# Fitting a helical minibinder to a DUF1801 domain

This site asks one small protein to satisfy several kinds of chemistry at once. Greasy side chains that favor burial lie among tyrosine and serine hydroxyls, exposed backbone and charged groups. A binder has to cover the nonpolar surface without leaving polar atoms short of partners.

The target is a DUF1801 domain-containing protein from Bacteroidota, and the sequence may represent just one of its domains. All structures and binding effects here come from models, not experiments.

Target sequence: MKANTIKIITVDDYIATQPFEKREMLEQLRSIIQSTVPKASEGISYMLPTYKQDGHLVGFGVNKKGCSFYCMNPKIADQLPEEFKNLKWSASTIHFTLDEKLPVTILKKIIRFRVKENAQRAVSKSLKTKKK

Starting binder: NKEDKRKKALAELDILKDALENIASKLKRAGELTYKALKILQRYVNELEKKLDKIKKAAKENDVVDEEIEERFEAIEKLIKDLKKELEKRLKKH

Backbone model:
């Protein structure tokens, strides 16, 4: 479809330019995010799929061995229940190899946690600007 | 605290590395790239290099640079250098 297109404006563009074997997992990550946060704005930042709701929320991309899920909070792994700590974290990024099944329920919980964080940050900012 | 700032730097470097590797993958795949496409990729690499510079500056100012962060700096710097060289080479052929 857009195999020779280099200009990446949409998440569709990003996925179409990836190796065929990675596309199914990318679409699964996209579907998990869209179904969890249908109001989030989908776009491209740093040439990577990103979602915004009250600021940067989550994102995804390819890596050498498979795909990455970006939680965009430096402390997220420390703030989640023990069951979430078995994922392959690097700071706030989760790495998946293509032979893994995505942990859909866990990823949805992570996304909802991020929604709460962003909303709370937005409320705190609003209260500071309204003082006096 | 320093540990939060350290983790922030690592997260940003991971995202930056994936973005640069995505560009590298586009240059390695078969098929010809137009001059305009190559210029767009060149601009993207330059923008990502500026992001690396900001991350490096912040990490140094916060005194959080360690062996793990330095390894990421080196890997990303090598990616940028290799990408710039390849892009320059291909642009000369147009």
């Amino acid at each position: 479809m857009k195999a020779n297109t280099i200009k990446i404006i949409t998440v569709d563009d990003y996925i179409a330019t990836q190796p065929f074997e990675k596309r199914e997992m990318l679409e699964q990550l996209r579907s998990i995010i869209q179904s969890t946060v249908p109001k989030a704005s989908e776009g491209i930042s740093y040439m990577l799929p990103t979602y915004k709701q009250d600021g940067h929320l989550v994102g995804f991309g390819v890596n050498k061995k498979g795909c990455s899920f970006y939680c965009m909070n430096p402390k997220i792994a420390d703030q989640l229940p023990e069951e979430f700590k078995n994922l392959k974290w690097s700071a706030s990024t989760i790495h998946f190899t293509l032979d893994e099944k995505l942990p859909v329920t866990i990823l949805k919980k992570i996304i909802r946690f991020r929604v709460k964080e962003n909303a709370q940050r937005a409320v705190s900012k609003s209260l500071k600007t309204k003082k006096k | 605290n320093k540990e939060d700032k350290r983790k922030k730097a690592l997260a940003e470097l991971d995202i930056l590395k994936d973005a640069l590797e995505n560009i590298a993958s586009k240059l390695k795949r078969a098929g010809e790239l137009t001059y305009k496409a190559l210029k767009i990729l060149q601009r993207y690499v330059n923008e990502l290099e500026k992001k690396l510079d900001k991350i490096k500056k912040a990490a140094k100012e916060n005194d959080v640079v360690d062996e793990e962060i330095e390894e990421r700096f080196e890997a990303i710097e090598k990616l940028i250098k290799d990408l710039k060289k390849e892009l320059e080479k291909r642009l000369k052929k147009h």

The binder has three helices, and the first two make most of the contacts. Each round is compared with the parent sequence, the leading design at that point.

## Round 1: D18E and N22T

Predicted affinity falls with D18E and N22T. In the parent, binder Asp18 on helix 1 hydrogen-bonds to target Ser68 and Tyr70, and Asn22 to target Gln18. A longer acid and a shorter, branched side chain could both miss their partners, but the variant cannot be placed reliably enough to tell. Neither is kept.

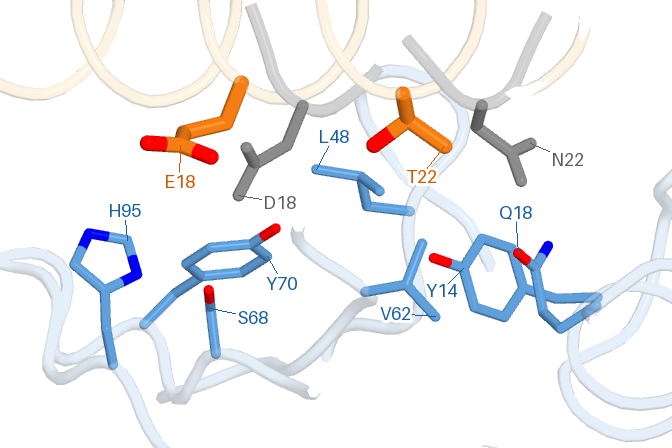
D18E and N22T near target Gln18, Ser68 and Tyr70, with old side chains in gray, new ones in orange and target residues in blue. Dashes in these pictures mark polar contacts in a single prediction; the text goes by what most predictions agree on, which may be fewer bonds.

## Round 2: D4E and A19E

D4E with A19E gives a large predicted loss, and both are dropped. Binder Asp4, early in helix 1, forms a salt bridge with target Lys75, while Ala19 rests against target Leu48. Glutamate preserves the charge at 4 but brings bulk and charge to a nonpolar contact at 19. That makes A19E the likelier cause, though the variant's pose is uncertain.

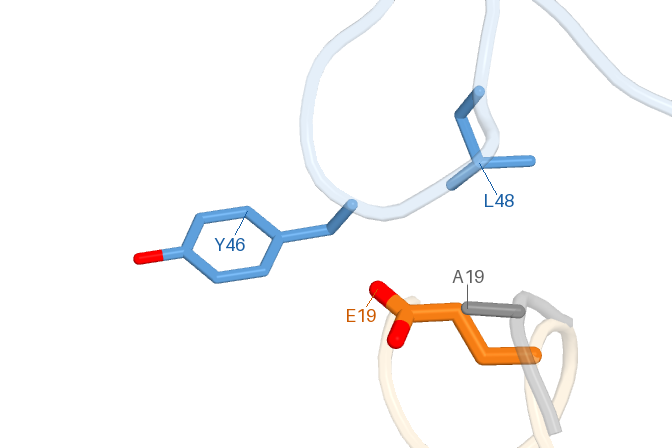
A19E beside target Tyr46 and Leu48.

## Round 3: D14Y and K26L

The D14Y and K26L variant comes out far behind in the prediction. On helix 1, binder Asp14 normally hydrogen-bonds to target Ser90, and Lys26 to target Thr17. Tyrosine is much bulkier than aspartate, and leucine has no side-chain donor. No dependable pose emerges to separate these effects, and the parent stays.

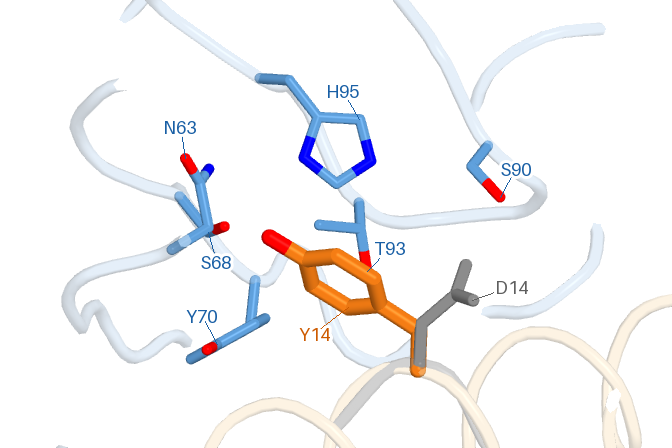
D14Y laid onto the parent's pose, near target Tyr70, Ser90, Thr93 and His95.

## Round 4: Y44K and L48F

With Y44K and L48F, predicted binding is reduced. These helix 2 positions cover a target loop, binder Tyr44 against Met47 and binder Leu48 against Tyr46. Trading a ring for a charge while enlarging its neighbor may spoil that nonpolar fit, although the model settles on no clear arrangement. Both are discarded.

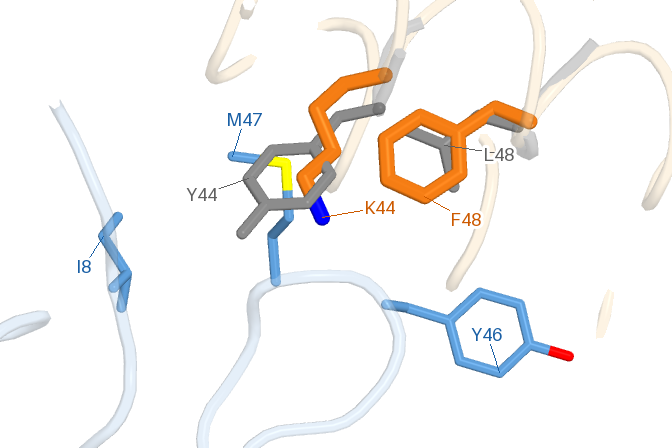
Y44K and L48F with target Ile8, Tyr46 and Met47.

## Round 5: T34S and L91M

T34S and L91M bring a predicted gain and enter the parent sequence. Binder position 34, in the loop before helix 2, goes from no consistent contact to grazing target Ala3. Position 91 on helix 3 has no stable target contact either way.

Elsewhere, binder Lys36 and Ile40 now meet target Ala3 and Lys7, respectively. Binder Ala37 leaves target Ile6, and Arg72 loses its hydrogen bond to target Ser90. Helix 2 may have settled differently against the target's N-terminus, but neither mutation can be credited alone.

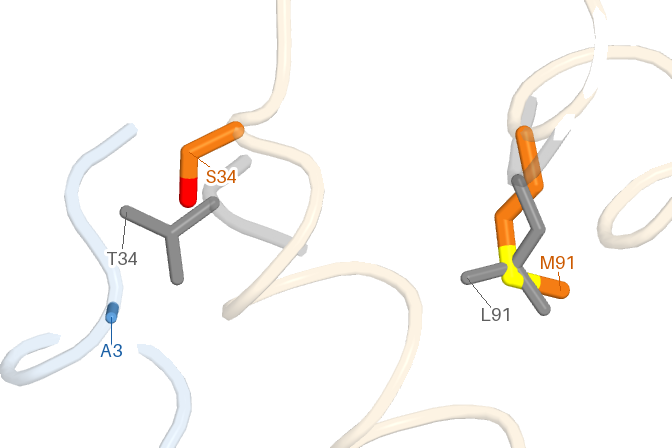
T34S and L91M, shown with target Ala3.

## Round 6: S25D

Predicted affinity increases with S25D, which is carried forward. Binder Ser25 on helix 1 had no regular partner, and aspartate only brushes target Pro19. Binder Asp4 also loses its close packing with target Lys75. These contacts do not explain the gain, though an added negative charge might suit this lysine-rich target.

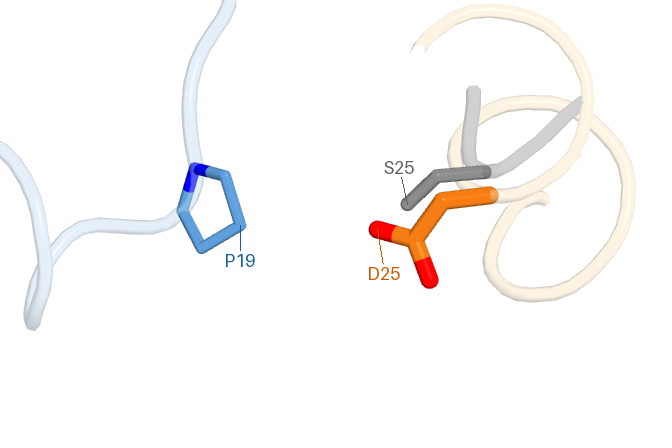
S25D next to target Pro19.

## Round 7: L33I and Y44H

L33I plus Y44H comes out behind in the prediction and is set aside. In the binder's loop, Ile33 reaches target Met1, which Leu33 did not steadily do. His44 lies against target Ile8 and Met47 but lacks the hydrogen bond that Tyr44 makes to the Ile8 backbone in this parent. The extra packing may not repay that missing bond.

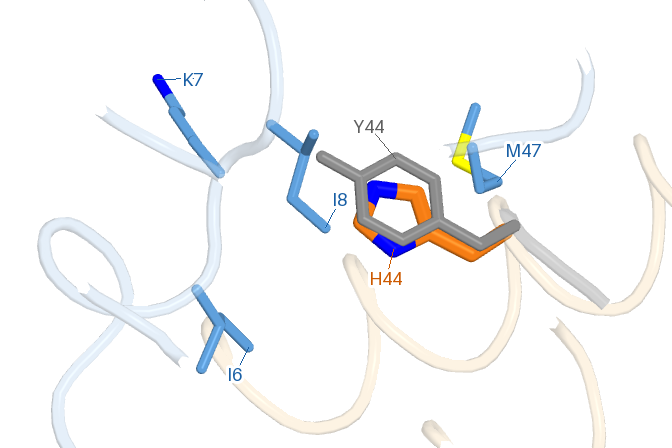
Y44H among target Ile6, Lys7, Ile8 and Met47.

## Round 8: D4M and N22T

Predicted affinity falls sharply for D4M with N22T, so the parent is retained. Binder Met4 touches target Lys75 but cannot form a salt bridge. Asn22 bonded to target Gln18 and lay against Val62, whereas Thr22 only skims them and Tyr14. Binder Glu12 also loses a hydrogen bond to target Tyr46, and Lys26 its packing with target Thr17. Weakened polar pairing along helix 1 is a plausible cause.

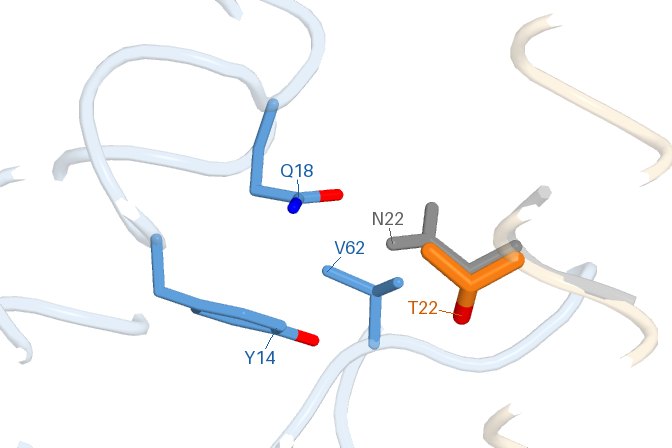
N22T facing target Tyr14, Gln18 and Val62.

## Round 9: A19L and L48F

A predicted loss follows A19L and L48F, and neither is kept. Binder Leu19 adds target Met47 to its contact with target Leu48, while Phe48 holds Met47 but gives up Tyr46. Binder Glu12 and Ile15 lose Tyr46 too, and Lys26 loses packing with target Thr17. The combined bulk seems to disturb the fit around Tyr46.

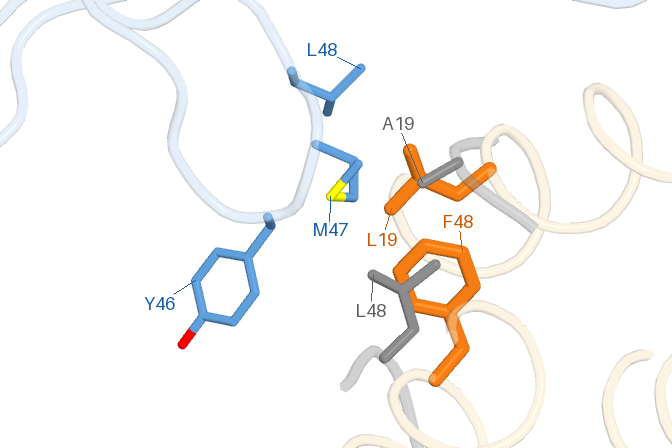
A19L and L48F around target Tyr46, Met47 and Leu48.

## Round 10: L41F and Y44F

L41F and Y44F greatly reduce predicted binding and are rejected. On helix 2, binder Leu41 sat against target Ile6, but Phe41 finds no lasting contact. Phe44 still covers target Met47, yet has no hydroxyl for the Ile8 backbone. Binder Ile40 also leaves target Ala3. Both mutations remove an interaction, so their shares of the loss are unknown.

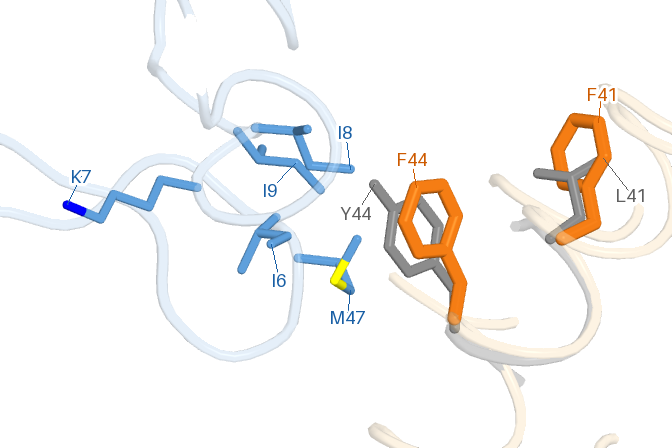
L41F and Y44F with target Ile6, Ile8 and Met47.

## Round 11: D14T and L48P

Predicted affinity decreases with D14T and L48P, leaving the parent in place. Binder Thr14 exchanges the hydrogen bond to target Ser90 for contact with Thr93. Pro48 no longer covers target Tyr46 or Met47, and proline, lacking a backbone NH, may also distort helix 2.

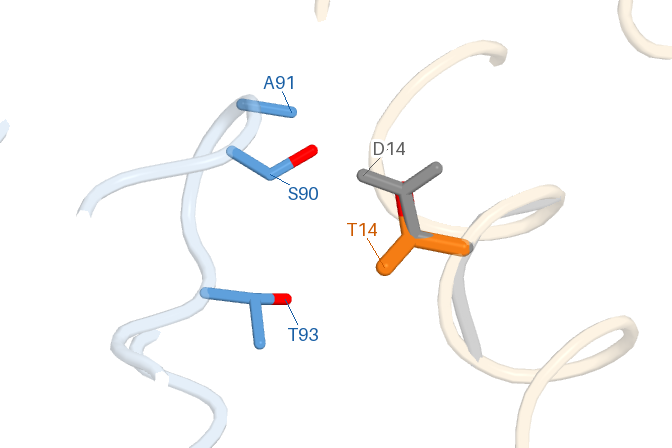
D14T near target Ser90, Ala91 and Thr93.

## Round 12: A11S and A19S

Predicted binding is improved by A11S and A19S, and both join the parent sequence. On helix 1, binder Ser11 lightly touches target Ala91 and Ser92, as alanine did, and now Met72. Ser19 trades contact with target Leu48 for a hydrogen bond to the Tyr46 backbone. Binder Asp4 regains its packing with target Lys75. A small hydroxyl satisfying exposed backbone is an appealing explanation, but A19S is not tested alone.

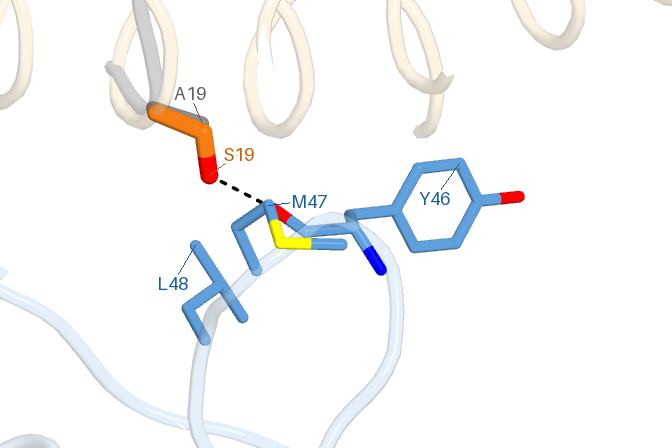
A19S beside target Tyr46, Met47 and Leu48.

## Round 13: K26P and L41V

K26P with L41V produces a large predicted loss, and both are dropped. Proline cannot reproduce binder Lys26's hydrogen bond to target Thr17 and may bend helix 1. Valine may be too short to reach target Ile6 as Leu41 does. Both ideas remain conjecture because the variant has no trustworthy pose.

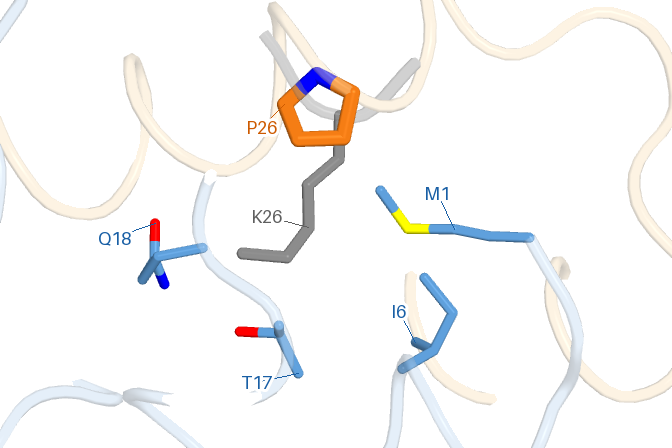
K26P laid onto the parent's pose, near target Ile6, Thr17 and Gln18.

## Round 14: L48F

On its own, L48F comes out far behind in the prediction and is discarded. Binder Phe48 touches target Tyr46 and Met47, as leucine does, and new contacts appear, including a hydrogen bond from binder Ser11 to target Ser92. However, binder Glu12 loses its bond to target Tyr46, Ile15 leaves target Met72, and Asp18 loses packing with target Tyr70. The larger ring apparently fits at the expense of helix 1.

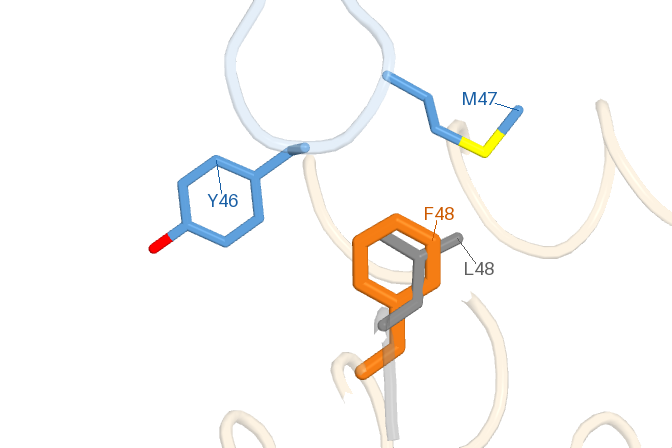
L48F against target Tyr46 and Met47.

## Round 15: I15D

Predicted affinity drops steeply with I15D, so isoleucine stays. Binder Ile15 on helix 1 nestles among target Tyr46, Leu48, Tyr70 and Met72. Aspartate would remove nonpolar surface and force a charge to shed water there. That probably explains the loss, though the variant's placement is unresolved.

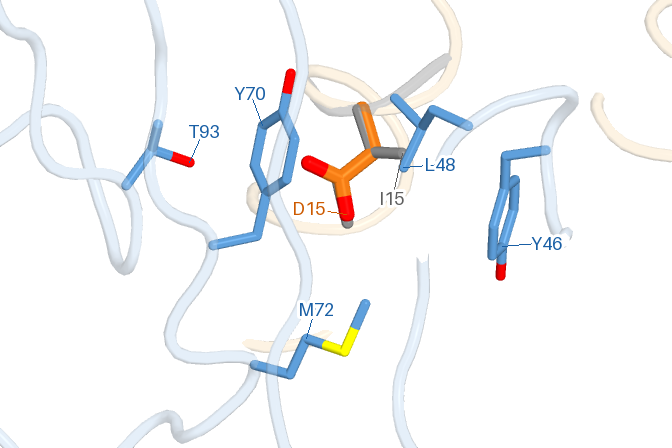
I15D laid onto the parent's pose, among target Tyr46, Leu48, Tyr70 and Met72.

## Round 16: D14R and K36D

D14R and K36D lower predicted affinity, and neither is adopted. Binder Arg14 lies along target Thr93 and His95 instead of bonding to Ser90. On helix 2, Asp36 scarcely reaches target Ala3, which Lys36 covered. Binder Ser34 gains a backbone hydrogen bond with target Met1, while Lys26 loses packing with target Thr17. Either charge reversal could be responsible.

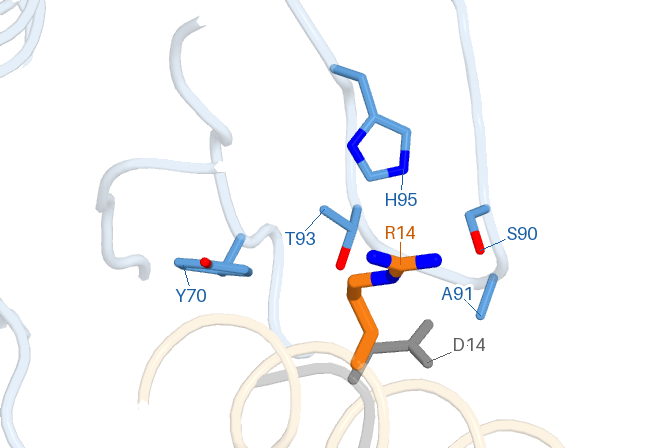
D14R near target Ser90, Thr93 and His95.

## Round 17: E21D

E21D leaves predicted binding essentially unchanged, and the parent keeps glutamate. Either acid at this helix 1 position makes only glancing contact with target Lys64, so length seems to matter little here.

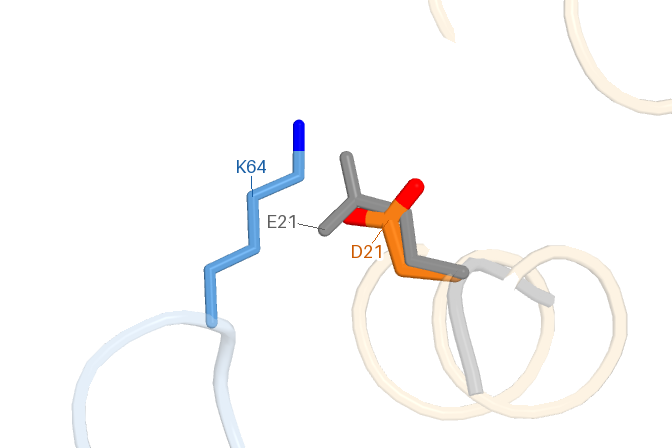
E21D beside target Lys64.

## Round 18: L48S

For L48S, the predicted loss is large, and leucine is retained. Binder Ser48 leaves target Tyr46 and only grazes Met47. Binder Ser11 gains a bond to target Ser92, but Glu12 loses its bond to Tyr46, and Leu33 and Ile40 part from target Met1 and Ala3. Together with L48F, this suggests that position 48 needs a nonpolar side chain of closely matched size.

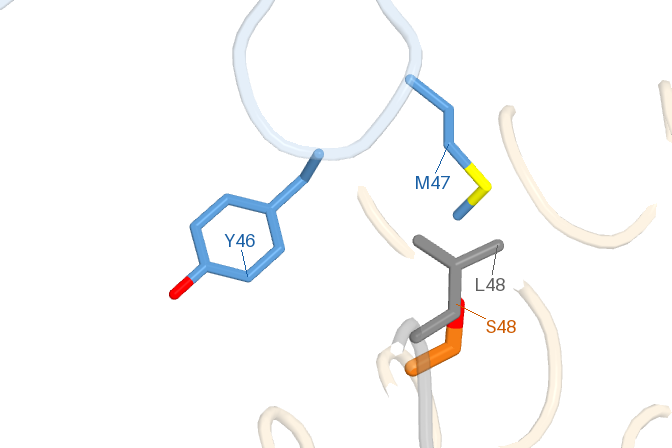
L48S with target Tyr46 and Met47.

## The resulting design

The best design is the parent from round 12, carrying A11S, A19S, S25D, T34S and L91M. It comes out far ahead of the starting binder in the prediction, with a confidently modelled interface.

Final binder: NKEDKRKKALSELDILKDSLENIADKLKRAGELSYKALKILQRYVNELEKKLDKIKKAAKENDVVDEEIEERFEAIEKLIKDLKKELEKRMKKH

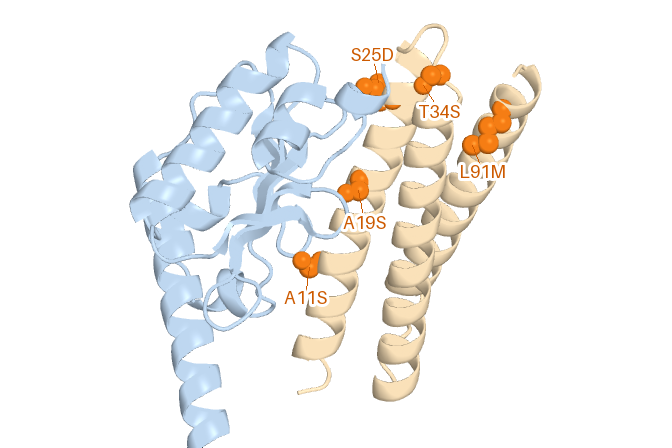
The final complex, with the target in pale blue, the binder in pale orange and side chains that differ from the start as orange spheres.

## What this target wants

The predictions favor a closely fitted nonpolar center. Binder Ile15 sits among target Tyr46, Leu48, Tyr70 and Met72, and binder Leu48 covers target Tyr46 and Met47. Single mutations give the clearest evidence here: avoid aspartate at 15, and avoid both phenylalanine and serine at 48.

Around that center, the predictions favor polar groups of the right reach. Binder Asp14 pairs with target Ser90, Asp18 with Ser68 and Tyr70, Asn22 with Gln18, and Lys26 with Thr17. Binder Ser19 and Tyr44 offer hydroxyls to the backbone of target Tyr46 and Ile8, respectively, and binder Leu41 supplies an aliphatic contact with target Ile6. These preferences are less certain because they rest on paired mutations. Binder Glu12's bond to target Tyr46 is also worth watching, as several losing variants lack it.

At the edges, the model retains salt bridges from binder Asp4 to target Lys75 and from binder Lys7 to target Asp78. It prefers aspartate to serine at 25 and accepts either acid at 21. Overall, the predictions favor small changes that preserve existing partners, and disfavor the variants that put extra bulk at the center or proline in the contacting helices.